# Editing a minibinder against an ArsR family regulator

The starting design is a 78-residue helical minibinder set against an ArsR family transcriptional regulator from Sphingomonadaceae. All structures and binding effects here are computed, not measured.

Target sequence: MSGSFADLHAAHIRLCILRLLADAPGYFANDSILHQSVEAHGLVCTRDQMRGHLTWLEEQRLITILRPGASTVMVATLSERGGDVAAGKSHAPGVQKPSPGTAV

Starting design: AARRRALTREATRLIVADYDPEELEQFRQFVEPDLSDMVMSFLARKGSTSPEVVAEFARFLKAQLRFLKRIKRAARQQ

Predicted structure:
């Protein structure tokens, strides 16, 4: 996969995930809700790609993931650092910087 | 097992208490398959299985379904 556009698309999806979690009551959501919400914002990815983004965000300590049962389901919870990045108070390489006046 | 099923049924009842067809469809499609695991995980984190904590969980899930509905409606109007 060539670099620049795919990297920007991934960075945009990751910001969208963080913002969705920041707006979610309780700061948590499963991967199925997150996938549908991201797609509703026009950011297309497969469910496997969504789970990949969640794993990546967990590695950066921007979310925590609970993996209940034996299934592939992931329940993501926003960390304090993840909330700071979503609000533009901190920067994480690989996550798009929030722009003033945009919802995502 | 019986306790898990009872808590999951109570959470379901609370999440779908106010009939809304779109929210119910979203619940069935995107939440219900994972609900048992999600509610038990939330209750374990809270250290309680009280009706108040189940209601707190249900409020959060219901709000997420309402939020998803809003996003999808906005996307259809564009």
């Amino acid at each position: 996969m060539s670099g620049s556009f795919a990297d920007l698309h991934a960075a945009h999806i990751r910001l969208c995930i963080l913002r969705l979690l920041a707006d979610a009551p309780g700061y948590f959501a499963n991967d199925s809700i997150l996938h549908q919400s991201v797609e509703a914002h026009g950011l297309v990815c497969t469910r496997d790609q969504m789970r990949g983004h969640l794993t990546w965000l967990e590695e950066q300590r921007l979310i925590t993931i609970l993996r209940p049962g034996a299934s592939t389901v992931m329940v993501a919870t926003l960390s304090e650092r993840g909330g700071d990045v979503a609000a533009g108070k901190s920067h994480a390489p690989g996550v798009q910087k929030p722009s003033p006046g945009t919802a995502v | 097992a019986a306790r898990r099923r009872a808590l999951t049924r109570e959470a379901t009842r609370l999440i779908v208490a106010d009939y809304d067809p779109e929210e119910l469809e979203q619940f069935r499609q995107f939440v219900e398959p994972d609900l048992s695991d999600m509610v038990m995980s939330f209750l374990a984190r809270k250290g309680s299985t009280s009706p108040e904590v189940v209601a707190e969980f249900a409020r959060f899930l219901k709000a997420q379904l309402r939020f998803l509905k809003r996003i999808k409606r906005a996307a259809r109007q564009q």

The binder's helix 4 runs from target P25 and F28 to a helical surface that includes L20, Q36 and A40. Its helix 2 meets target N30, S32 and I33, while the following loop and helix 3 reach target L66, P68 and V73.

Each variant makes one edit to the parent sequence, meaning the best binder design so far. An edit is carried forward only where stated.

## F67W

Does F67W send predicted binding up, down, or leave it flat?

Up. On binder helix 4, F67 rests against target L20. Tryptophan keeps that contact, reaches target A24, P25 and I33, and hydrogen-bonds to D23. Its broader ring and NH donor probably suit this largely nonpolar patch with an acidic edge. Elsewhere, binder D37 gains a hydrogen bond to target S71. F67W joins the parent sequence.

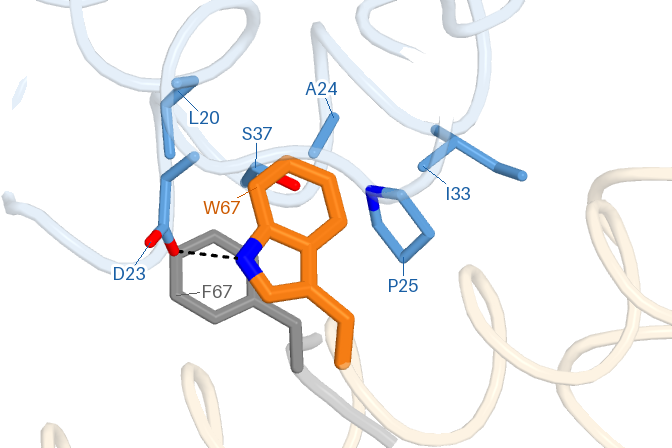
F67W, with the old side chain gray, the new one orange, and target residues including L20, D23, P25 and I33 blue. The close-ups each come from a single predicted structure, whose polar contacts are dashed; the text goes by what most predictions agree on, which may be fewer bonds.

## D37Y

Could you tell me whether D37Y improves predicted affinity?

No, predicted affinity drops. D37, on binder helix 3, touches target P68 and hydrogen-bonds to S71. Tyrosine may fit this target loop less well than a small acid, though the variant cannot be placed reliably.

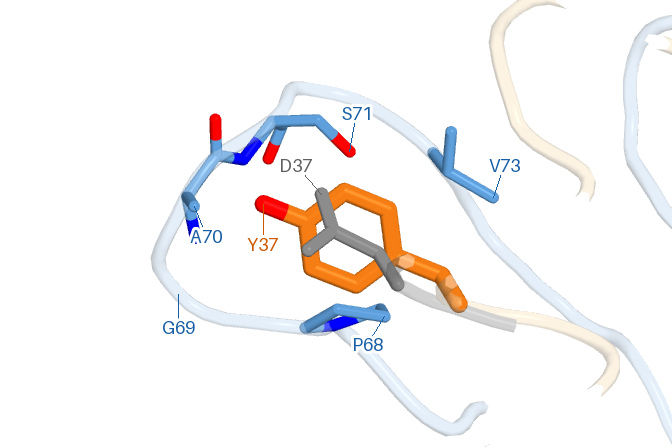
D37Y beside target P68, G69 and S71.

## L68T

What does L68T do to modelled affinity?

Reduces it greatly. L68, on binder helix 4, lies against target Q36 and S37. The shorter, more polar threonine may cover them poorly and is less at home in a helix, but its contacts are uncertain.

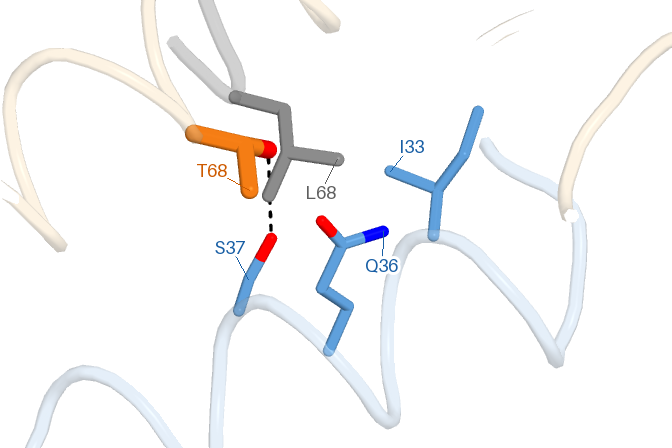
L68T with target I33, Q36 and S37.

## L65F

Up, down, or flat: where does computed binding go with L65F?

Far down. L65, on binder helix 4, only grazes target I33, and the variant has no dependable bound structure. The contacts do not explain so large a loss.

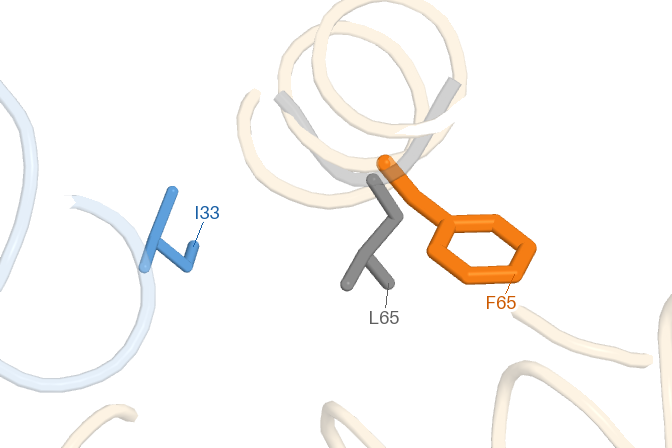
L65F near target I33.

## F30Q

Is F30Q expected to improve affinity?

No, expected affinity drops sharply. F30, on binder helix 2, presses against target S32 and Q36 and makes a backbone hydrogen bond to N30. How the glutamine variant sits is unclear, but the loss suggests that this site prefers a nonpolar side chain.

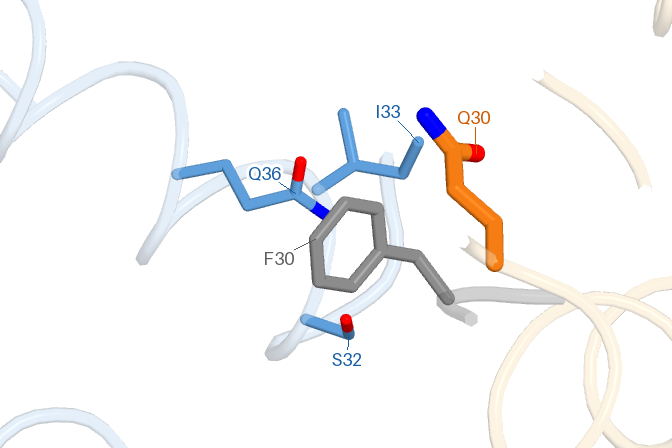
F30Q with target S32, I33 and Q36.

## I71D

What happens to predicted affinity with I71D?

It falls steeply. In the parent sequence, I71 on helix 4 lightly brushes target L20, S37, A40 and H41. The variant gives no trustworthy arrangement, though a charge near this partly nonpolar surface could be costly.

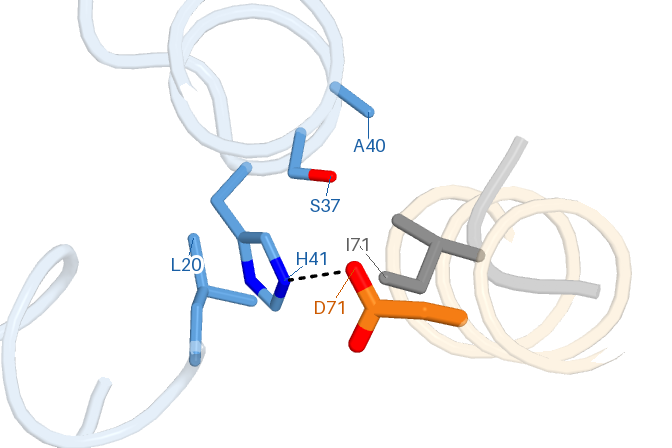
I71D near target L20, S37, A40 and H41.

## F60Q

Is modelled binding up, down, or flat after F60Q?

Up. F60, on binder helix 4, contacts target G26 and F28. Glutamine retains only F28, and binder L68 loses its contact with target S37, so the contacts do not account for the gain. F60Q is carried forward.

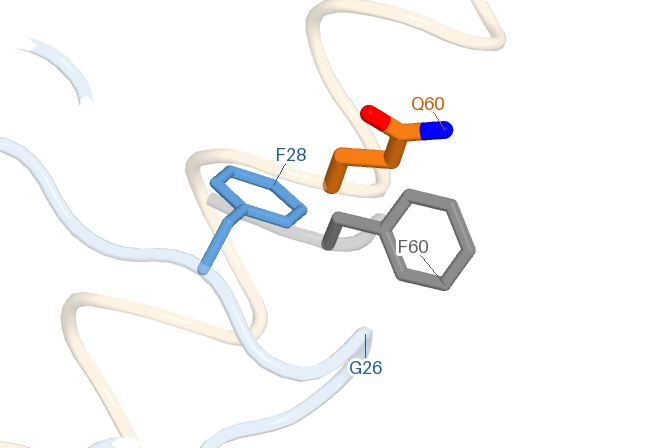
F60Q beside target G26 and F28.

## W67M

Would you tell me whether W67M improves computed affinity?

No, computed affinity drops. Methionine only skims target L20 and D23, giving up tryptophan's broad packing and hydrogen bond. A flexible chain probably cannot stand in for the ring. Binder D34 also loses the salt bridge it now makes with target R47 in the parent sequence.

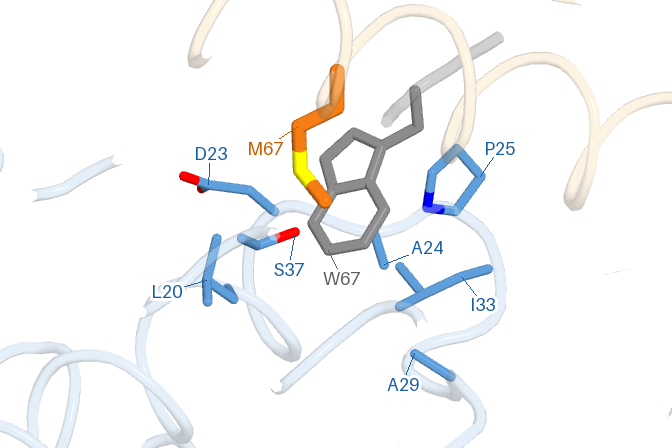
W67M among target L20, D23, P25 and I33.

## D34I

How does D34I change expected affinity?

Reduces it greatly. From a binder loop, D34 pairs with target R47 and leans on V73. Isoleucine cannot form that salt bridge, a plausible cause of the loss, although the variant's placement is unresolved.

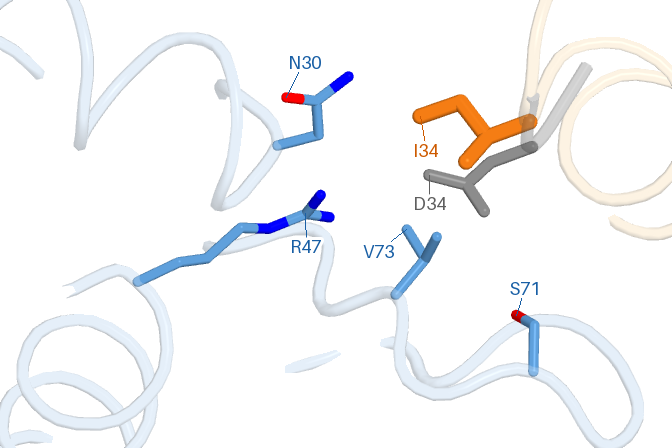
D34I with target N30, R47, S71 and V73.

## D37H

Up, down, or flat: how does D37H affect predicted binding?

Far down. Histidine touches target P68 and S71 but loses aspartate's contact with G69 and its hydrogen bond to S71. Binder S41 picks up target L66, apparently without compensating. The target loop seems to prefer aspartate's compact hydrogen-bond acceptor.

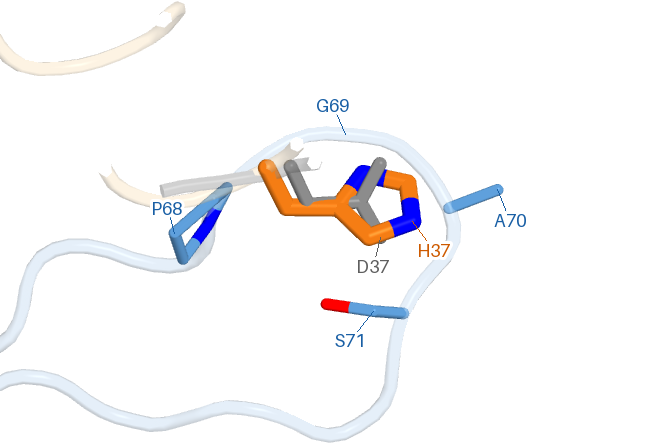
D37H beside target P68, G69, A70 and S71.

## D34L

Does D34L improve modelled affinity?

No, modelled affinity drops heavily. Leucine makes only glancing contact with target S32 and R47, losing the salt bridge and the V73 contact. Binder D37 also slips off target P68 and G69. Since leucine resembles aspartate in shape, the missing charge is a likely cause.

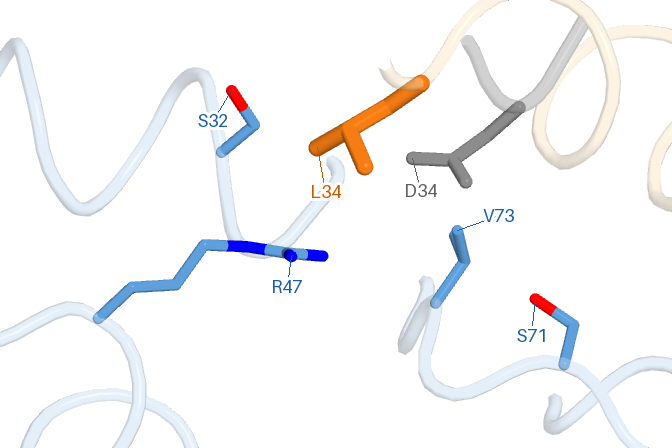
D34L with target S32, R47, S71 and V73.

## L61Q

May I ask what L61Q does to predicted affinity?

Raises it greatly. Neither leucine nor glutamine at this position on binder helix 4 makes lasting contact with the target, so the interface offers no direct explanation. L61Q enters the parent sequence.

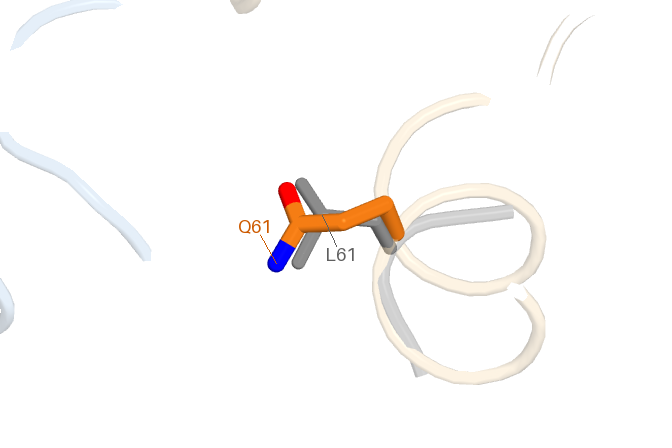
L61Q, with no target residue close enough to be drawn.

## F30V

Does computed binding go up, go down, or stay flat with F30V?

Up. Valine preserves the backbone hydrogen bond to target N30 and the packing against S32 and Q36, and adds I33. Binder Q26 and Q29 gain hydrogen bonds to target Q36, and binder L68 regains target S37. A smaller side chain that is still nonpolar may let helix 2 settle closer. F30V is kept.

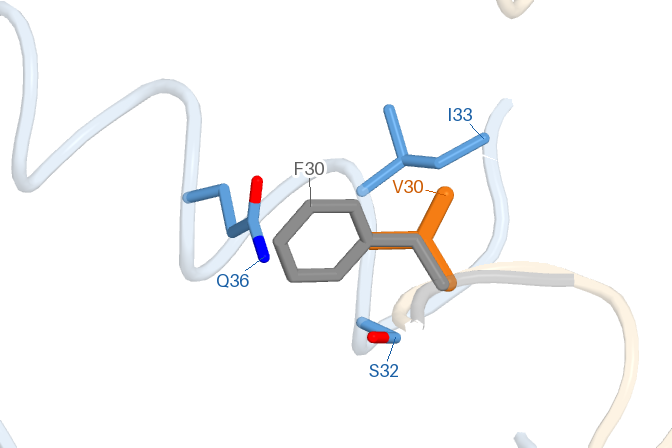
F30V with target S32, I33 and Q36.

## A63G

Could you say whether A63G improves expected affinity?

No, expected affinity is about steady. A63, on binder helix 4, sits against target P25, which glycine hardly reaches. That methyl contact appears to contribute little, and the parent sequence keeps alanine.

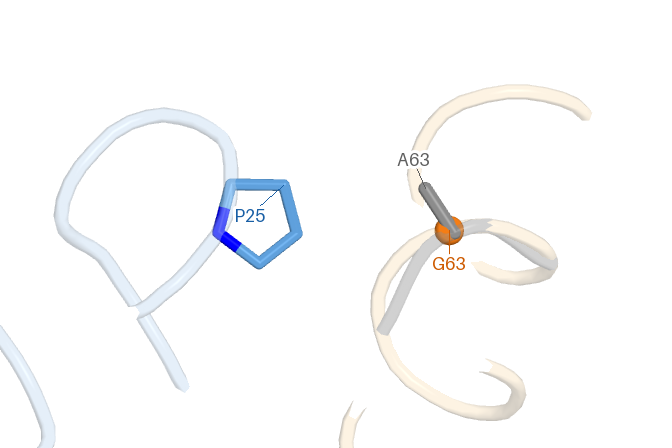
A63G beside target P25.

## W67R

What does W67R do to computed affinity?

Reduces it greatly. Arginine forms a salt bridge with target D23 and a hydrogen bond to the L20 backbone, but leaves A24, P25 and I33. Binder Q26 and Q29 lose their hydrogen bonds to target Q36, and the backbone bond of binder V30 shifts from target N30 to S32. Charge pairing seems a poor substitute for the ring's coverage.

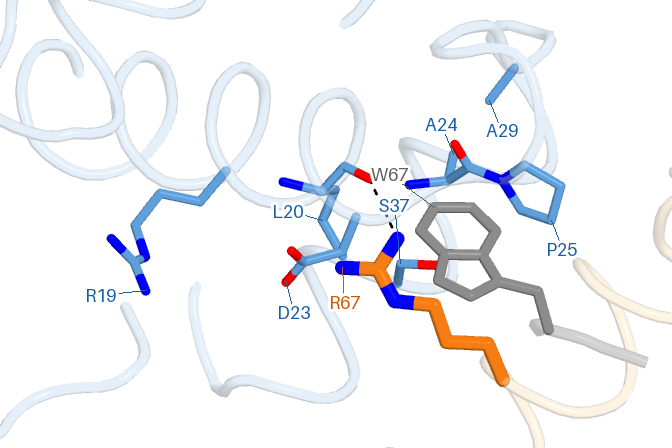
W67R among target L20, D23, A24 and P25.

## D34W

Up, down, or flat: how does D34W affect modelled binding?

Down. Tryptophan lies against target S32, R47 and V73 but lacks aspartate's salt bridge and the hydrogen bond it now makes to target S71. Binder Q26 also loses its bond to target Q36. The ring's packing may explain why the loss is milder than with isoleucine or leucine.

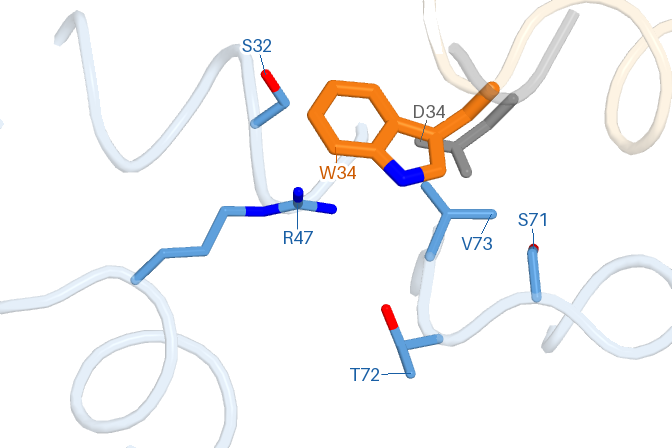
D34W with target S32, R47, S71 and V73.

## Which design ranks highest?

F30V+F60Q+L61Q+F67W does. Its predicted binding is far better than the starting design's, and its interface is modelled with confidence.

Final sequence: AARRRALTREATRLIVADYDPEELEQFRQVVEPDLSDMVMSFLARKGSTSPEVVAEFARQQKAQLRWLKRIKRAARQQ

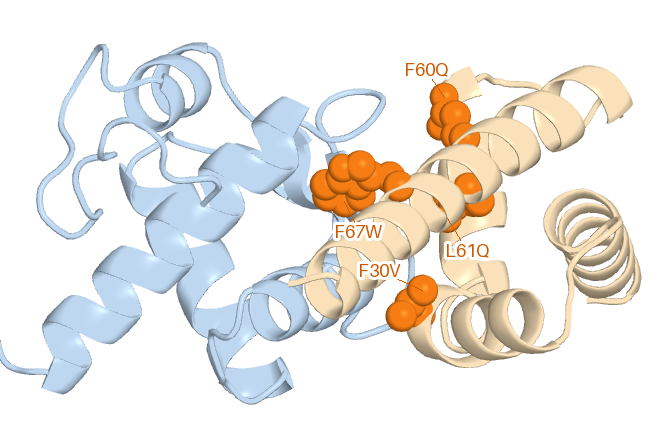
The whole final complex, with the target pale blue, the binder pale orange, and side chains that differ from the start as orange spheres.

## What does this target want from a binder?

On binder helix 4, the predictions favor tryptophan at 67, covering target L20, A24, P25 and I33 while hydrogen-bonding to D23. Nearby they prefer the aliphatic L65, L68 and I71 to the replacements tried. Glutamine beats the original hydrophobic residues at 60 and especially 61, for reasons the contacts leave open. Binder Q64 and K72 also hydrogen-bond to the target, but neither is varied.

On helix 2, they favor a small nonpolar side chain at 30, with Q26 and Q29 bonding to target Q36. They also favor aspartate at binder 34, paired with target R47, and at binder 37, against the target loop around S71.

The predictions argue against hydrophobic residues at 34, tyrosine or histidine at 37, glutamine at 30, phenylalanine at 65, methionine or arginine at 67, threonine at 68 and aspartate at 71.